The starting design was a helical minibinder of 91 residues, set against a pyridoxamine 5'-phosphate oxidase family protein from a Myxococcales bacterium.

Target sequence: MDKVDIAAFLELGLGVFVGTRDAQRVPHGVSGSAVKLLSEGRAVVYVPEHECAQAVANVLDNGAIAVLFDQPTTHRGYQLKGRVTAVRAETAEEAEEVRAFVGRLMAEYAVIGVAPEVIERLVFSPCRAIEFAYDEVYEQTPGPGAGKAVQSTGDA

Starting design: MSAIEILKQILNLIFGFMIDDDEEAVKKLRKLVKKNADEIEDIAELLEEAFDKYDENDDDDDEEREREIDSVMTKVYQRAFLILLKELQNQ

Structure prediction before any mutation:
Amino acid sequence: MDKVDIAAFLELGLGVFVGTRDAQRVPHGVSGSAVKLLSEGRAVVYVPEHECAQAVANVLDNGAIAVLFDQPTTHRGYQLKGRVTAVRAETAEEAEEVRAFVGRLMAEYAVIGVAPEVIERLVFSPCRAIEFAYDEVYEQTPGPGAGKAVQSTGDA
Amino acid sequence: MSAIEILKQILNLIFGFMIDDDEEAVKKLRKLVKKNADEIEDIAELLEEAFDKYDENDDDDDEEREREIDSVMTKVYQRAFLILLKELQNQ
């Protein structure tokens, strides 16, 4: 199994996307603002409060979550897949971390011609924090390795 | 239905598909593309490629089939999201 330093990858400018499903397995996707590793197979994803209601309802129903993050300029990406352990408000420290994460994403999209204000409208607001335990990590860069399981190295 | 609304629905279905590989998400994507091809012309070809990969791998449970479909679906979501951002920028 290939090894990947996910913690180092998360320091790049990345778009964040969250997949959930309801009790009838109807899928729902929403953009996240940031993702952070906590420890040993644990992470938190931040979803704008204005956009989070369906995702929160879904994870409270069944716990299933997938979080994809990719770099706009290279298309490199990974997915963490697992189960939600807590839904809570972001802290003031987390809000600062989200701002920094989104700032790196804005810089990435500026390189390819997307104005920072567009990114700010989609992914930057007070956020809901969704903690989850993940036990699957997948390569998501388009190409022959997409969907392949990888092993995370480099803890938070 | 506007291009922005169509792209949001496509992204929603692709993100959900990543959790479950759900046949229902694929069926909804086909219907959405068929009804709205003119508005999403830029990604319609990628979606048709994804549908072709999904259809040609009739041997269910094939790990390579799943990886190929995931690869094409990843291309679709990346392209669709970029187009969505550019449409929002032009509003």

All structures and shifts in binding described here were computed, and none was confirmed by measurement.

The binder met the target mainly through two helices. From the first, Phe15, Met18 and Ile19 lay on the target's strands. The fourth ran from the target's loop at Gln140 to Lys148, past its Phe17 and Leu68, to a helical region around Tyr109 and Ile119. Each mutant was made from, and compared with, the best design so far, called the current lead.

## Mutant 1: positions 15 and 88

Changing Phe15 to Ile and Leu88 to Asp greatly weakened predicted affinity. The binder's Phe15 had rested on target Phe17 and Gly29, and the backbone of Leu88 had hydrogen-bonded to target Arg121. The mutant could not be placed reliably on the target. Losing a flat ring over a glycine may have been costly, but the two changes could not be separated.

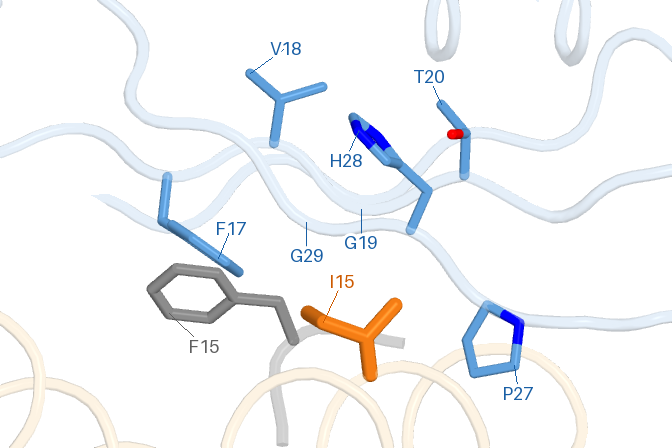
Phe15 to Ile near target Phe17 and Gly29, with the old side chain gray, the new one orange and target residues blue. Only one of the repeated predictions is pictured each time, with dashes for its possible hydrogen bonds; the discussion ignores those that don't recur across predictions.

## Mutant 2: positions 20 and 89

Where Asp20 was changed to Lys and Gln89 to Glu, predicted affinity fell steeply, and no dependable binding mode emerged. Asp20 had formed salt bridges with target Arg21 and Arg25, which a lysine would repel. Gln89 had hydrogen-bonded to the target backbone at Gly113 and Ala115, and glutamate lacks its hydrogen-donating amide. Either change could have been responsible.

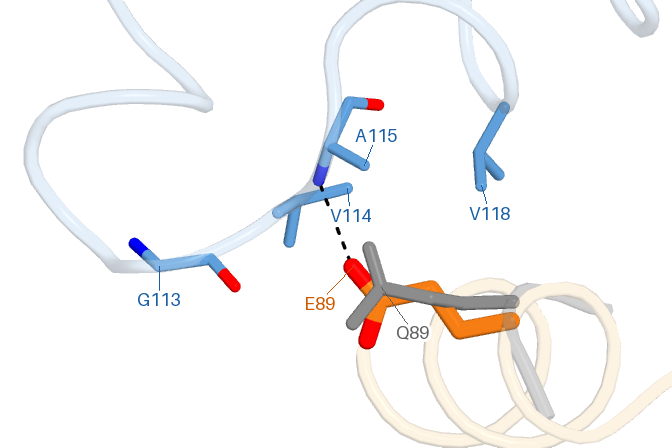
Gln89 to Glu beside target Gly113, Val114, Ala115 and Val118.

## Mutant 3: position 19

With Ile19 changed to Tyr, the binder was expected to bind about equally well. The ring left target Gly19 and Thr20, kept Ala66, and reached Arg21, Ala64, Ile65 and Lys81. The backbone hydrogen bond to Lys81 survived, though the one from binder Met18 did not. Gains and losses apparently balanced, and the starting design remained the current lead.

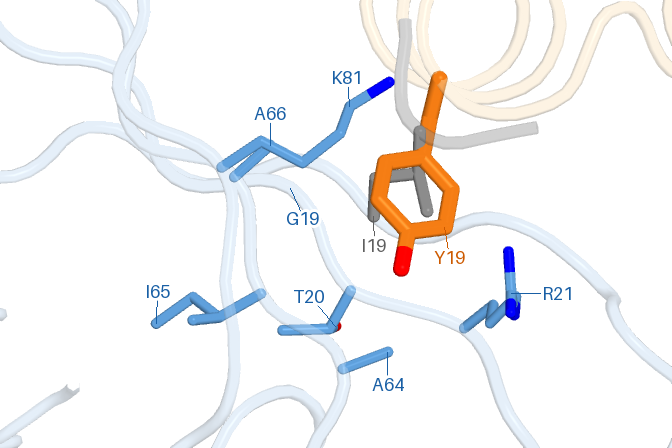
Ile19 to Tyr among target Gly19, Thr20, Arg21, Ala64, Ile65, Ala66 and Lys81.

## Mutant 4: positions 19 and 75

The binder was altered by Ile19 to Met and Lys75 to Glu, and its predicted grip tightened. Met19 kept target Gly19, Thr20 and Ala66 while adding Ala64 and Ile65, and its backbone hydrogen bond moved from Lys81 to Arg21. Glu75 lay against target Pro142, as the lysine had. A flexible methionine may have fitted its patch more fully, but neither change was tested alone. Both entered the current lead.

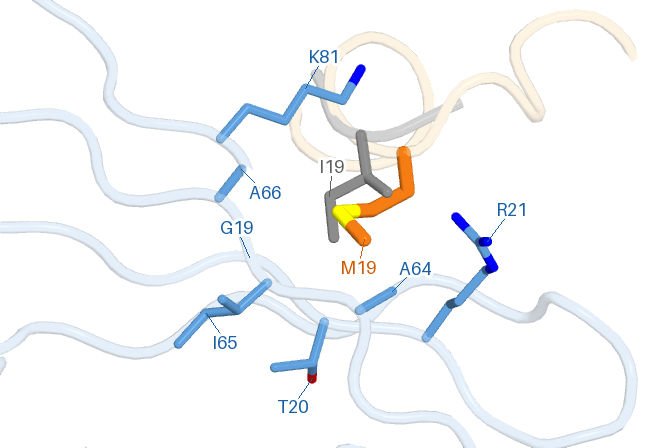
Ile19 to Met with target Gly19, Thr20, Arg21, Ala64, Ile65, Ala66 and Lys81.

## Mutant 5: position 85

Leu85 to Phe made for a worse predicted binder. Leucine had nestled among target Tyr109, Val114, Val118 and Ile119, and the ring exchanged Val118 for Leu122. Meanwhile binder Phe81 lost Leu122, and Gln89 lost its hydrogen bond to target Gly113. The bulkier side chain seemed to unsettle its neighbours.

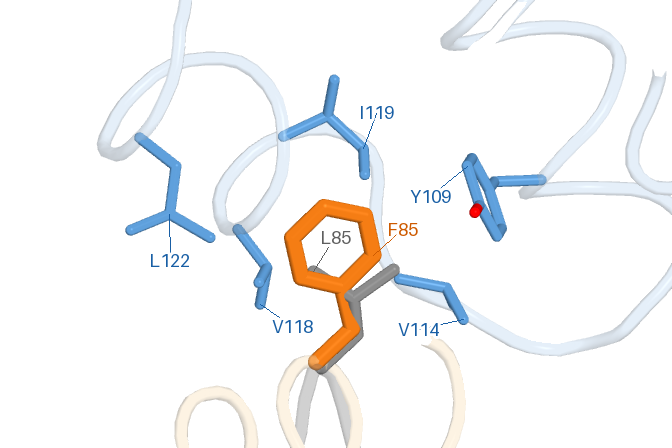
Leu85 to Phe among target Tyr109, Val114, Val118, Ile119 and Leu122.

## Mutant 6: position 77

Changing Tyr77 to Asp weakened predicted affinity. The ring had covered target Phe17 and Leu68, whereas aspartate gave up both and put a negative charge near the target's Asp70. Binder Gln78 also lost its hydrogen bond to that residue. Lost nonpolar contact and charge repulsion probably both contributed.

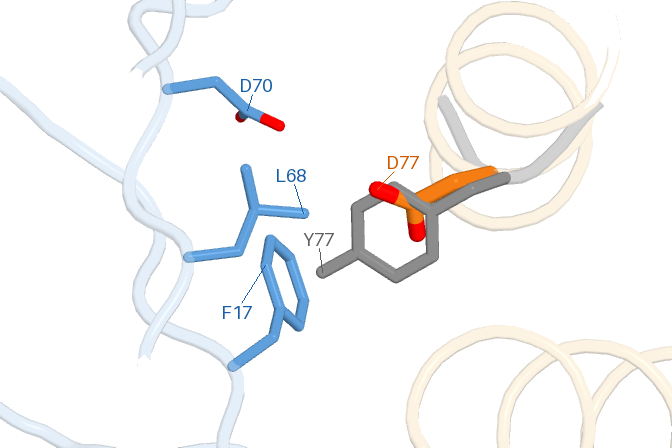
Tyr77 to Asp facing target Phe17, Leu68 and Asp70.

## Mutant 7: position 89

Where Gln89 became Arg, predicted affinity dropped sharply. Glutamine had hydrogen-bonded to the backbone of target Gly113 and Ala115 and leaned on Ala115 and Val118. Arginine retained only Val118. The site appeared to suit a neutral amide, which can both donate and accept hydrogen bonds, better than a long charged side chain.

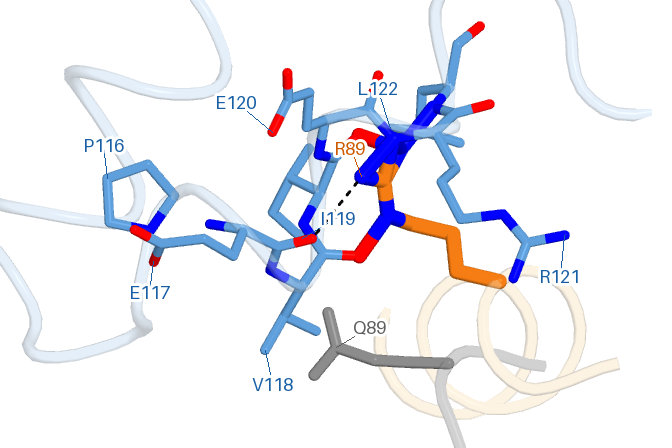
Gln89 to Arg near target Val118 and Arg121, with the old binder laid onto the new pose.

## Mutant 8: position 71

With Ser71 changed to Leu, the binder was expected to bind far worse. Serine had sat against target Gly143 and hydrogen-bonded to its backbone, while the mutant had no trustworthy placement. Leucine has no hydroxyl to offer and was probably too large for so close an approach to the loop.

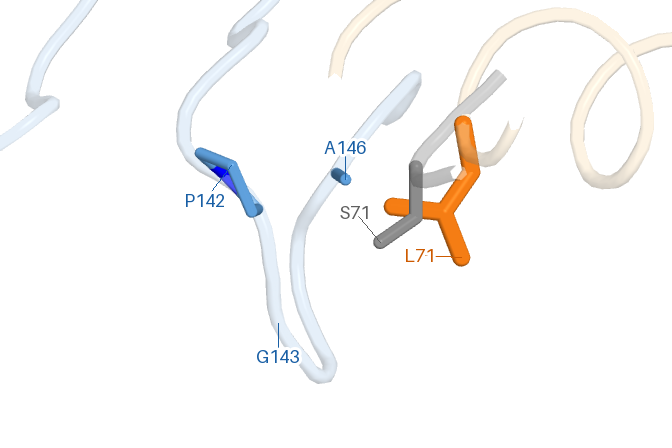
Ser71 to Leu beside target Pro142, Gly143 and Ala146.

## Mutant 9: position 18

Changing Met18 to Phe tightened the binder's predicted grip. In the current lead, methionine had touched target Ala66 and Gln79. The ring settled on Leu68 instead, and the backbone hydrogen bond to Lys81 held. A broad nonpolar face on that leucine plausibly outweighed the loss of binder Gln78's hydrogen bond to target Asp70. Phe18 was carried forward.

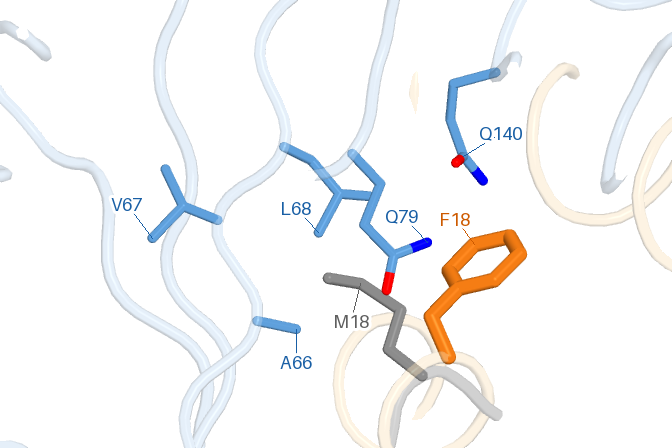
Met18 to Phe near target Ala66, Leu68, Gln79 and Gln140.

## Mutant 10: positions 74 and 77

Thr74 to Ser and Tyr77 to Phe together made for a better predicted binder. Ser74 stayed on target Pro142, and its hydrogen bond now went to the backbone of Gln140. Phe77 kept target Phe17 and Leu68 but lacked tyrosine's hydrogen bond to Asp70, which suggested that the hydroxyl was dispensable. Binder Phe15 also gained target Val18, and Arg67 bonded to the backbone of target Ala146. Neither change could claim the credit alone, and both joined the current lead.

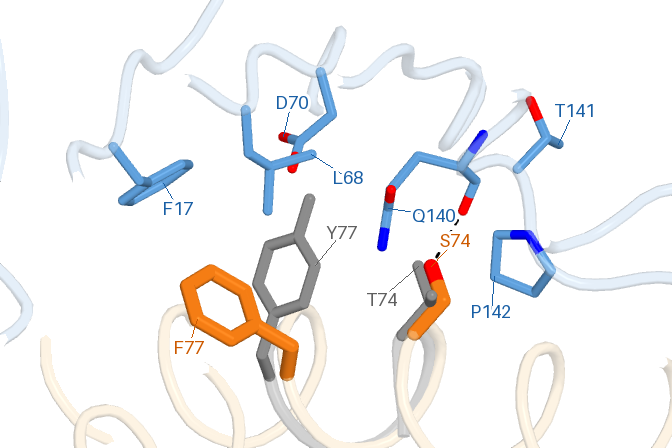
Thr74 to Ser and Tyr77 to Phe with target Phe17, Leu68, Asp70, Gln140 and Pro142.

## Mutant 11: positions 67 and 86

Changing Arg67 to Lys and Lys86 to Asn left predicted affinity about as it was. Arginine had hydrogen-bonded to target Ala146 and lain along Gly147 and Lys148, whereas lysine only grazed Pro144. Position 86 went from brushing target Ile112 to brushing Val114. Both positions seemed peripheral, and neither change was kept.

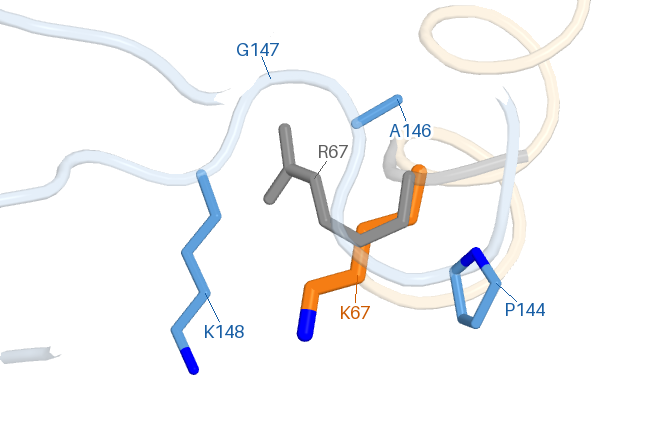
Arg67 to Lys beside target Pro144, Ala146, Gly147 and Lys148.

## Mutant 12: positions 77 and 82

Where Phe77 was changed to Asn and Leu82 to Val, predicted affinity slipped. Asparagine merely skimmed target Phe17, Leu68 and Asp70. Position 82 had only light contact with target Tyr109 and Ile112 in either form, and valine lost a faint touch on Val114. The missing ring was the likelier cause, although the pairing left this uncertain.

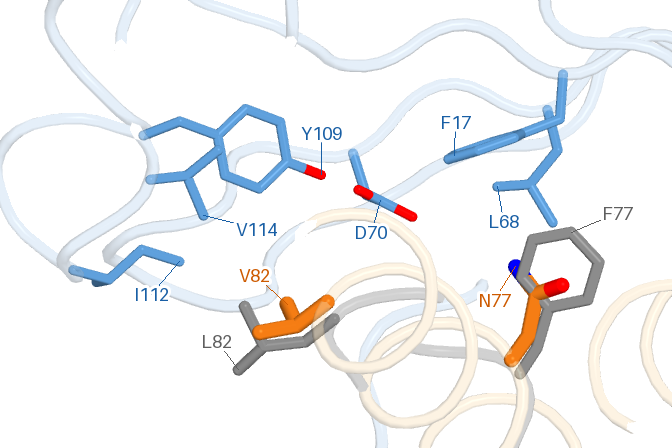
Phe77 to Asn and Leu82 to Val with target Phe17, Leu68, Asp70, Tyr109, Ile112 and Val114.

## Mutant 13: positions 19 and 81

With Met19 changed to Leu and Phe81 to Asn, the binder was expected to bind about as well as before. Leu19 covered much the same patch, trading target Ala64 for Arg21. Asn81 kept target Phe17 but lost Tyr109 and Leu122. The contacts did not explain why that loss cost so little, and one change may have offset the other. The current lead stood.

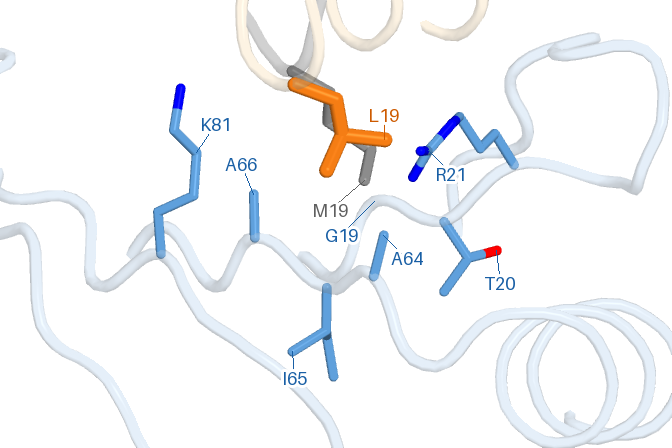
Met19 to Leu among target Gly19, Thr20, Arg21, Ala64, Ile65 and Ala66.

## Mutant 14: position 67, glutamate

The binder was altered by Arg67 to Glu, and its predicted grip stayed much the same. Glutamate left target Ala146, Gly147 and Lys148 to rest on Pro144 and hydrogen-bond to the backbone of Gly145. This glycine-rich loop apparently accommodated either charge. Arg67 was retained.

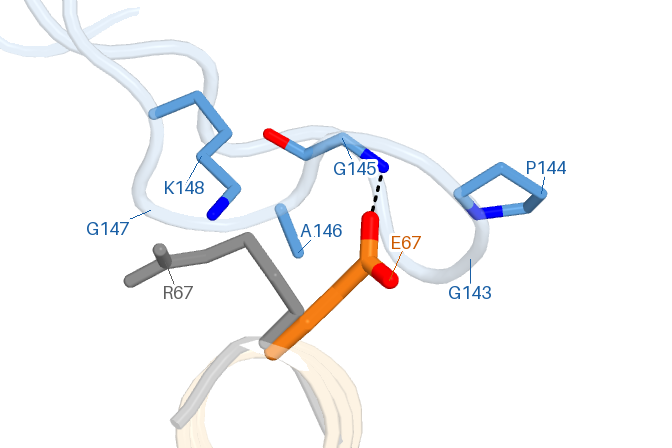
Arg67 to Glu along the target loop from Gly143 to Lys148.

## Mutant 15: position 67, asparagine

Arg67 to Asn made for an essentially unchanged binder in the prediction. The shorter side chain lost arginine's hydrogen bond and only brushed target Pro144, Ala146 and Lys148. Together with the lysine and glutamate results, this implied that the contacts at position 67 added little. The current lead again stood.

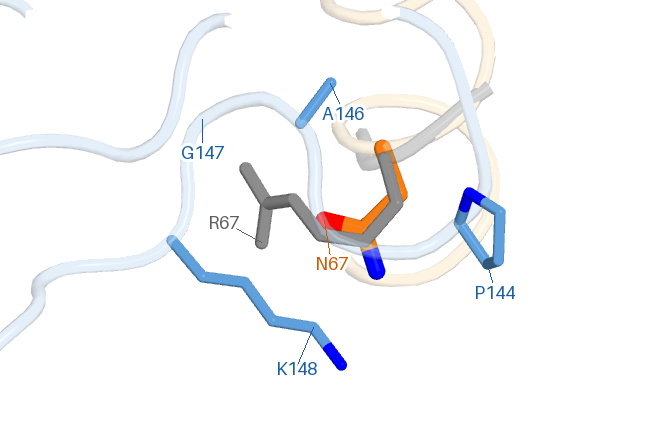
Arg67 to Asn near target Pro144, Ala146, Gly147 and Lys148.

## Mutant 16: position 77

Changing Phe77 to Thr greatly weakened predicted affinity. Threonine lost target Phe17 and scarcely reached Leu68. Binder Phe15 also came away from target Val18 and Gly19, so the disturbance extended to the first helix. As with aspartate and asparagine, a small polar side chain seemed unable to fill the space the ring had occupied.

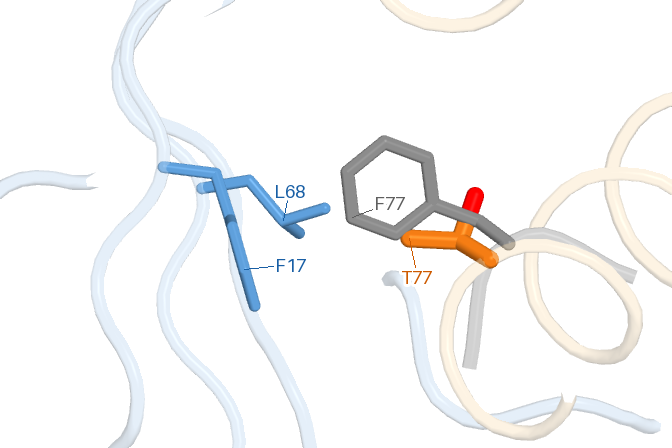
Phe77 to Thr facing target Phe17 and Leu68.

## Mutant 17: position 39

Where Glu39 became Lys, predicted affinity climbed. This position on the binder's second helix had no lasting contact with the target before or after. Elsewhere, the backbone hydrogen bond of binder Met19 moved from target Lys81 to Arg21, while binder Asp20 left Arg21 and formed a salt bridge with Lys81. These shifts did not clearly explain the gain, which may have been an indirect effect of charge. Lys39 was kept.

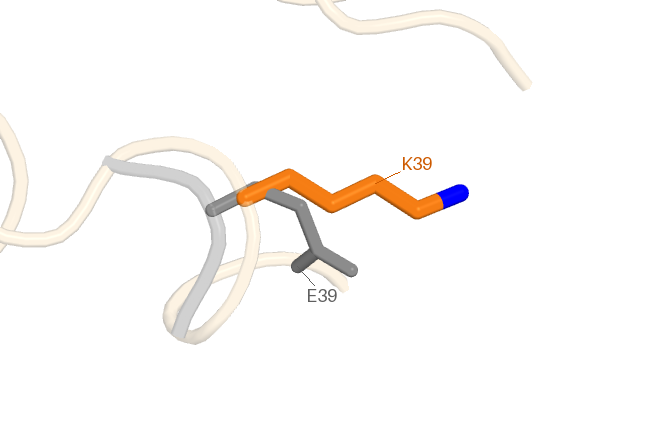
Glu39 to Lys, with no target residue close enough to be drawn.

## The final design

Mutant 17 was the best design overall, predicted to bind far better than the start and with a confidently modelled interface. It carried Met18 to Phe, Ile19 to Met, Glu39 to Lys, Thr74 to Ser, Lys75 to Glu and Tyr77 to Phe.

Final design: MSAIEILKQILNLIFGFFMDDDEEAVKKLRKLVKKNADKIEDIAELLEEAFDKYDENDDDDDEEREREIDSVMSEVFQRAFLILLKELQNQ

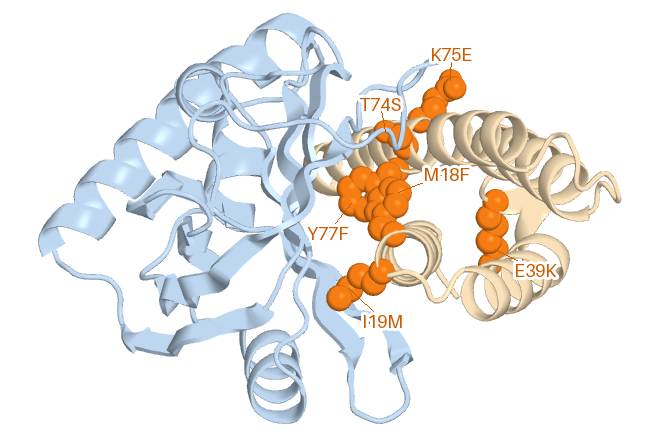
The whole final complex, with the target pale blue, the binder pale orange and the side chains that differ from the start as orange spheres.

## What the target wants

The predictions favored a nonpolar centre over target Phe17 and Leu68, with an aromatic ring at binder position 77 and phenylalanine at 18. Phe15 lay in the same cluster, though it was only changed as part of a pair. Position 19 accepted several large, mostly nonpolar side chains, and position 85 preferred leucine to phenylalanine against target Tyr109, Val114, Val118 and Ile119.

Around this centre, the predictions favored neutral polar side chains that bond to the target's backbone: Ser71 at Gly143, Gln89 at Gly113 and Ala115, and possibly Ser74 at Gln140. An acid at position 20 complemented the target's nearby basic residues but was never tested alone. Position 67 was permissive, the need for a ring at 81 was unproven, and lysine at 39 was favored for reasons that remained unclear. The changes to avoid, by these predictions, were small polar or acidic residues at 77, added bulk at 71 or 85, and a charged replacement for Gln89.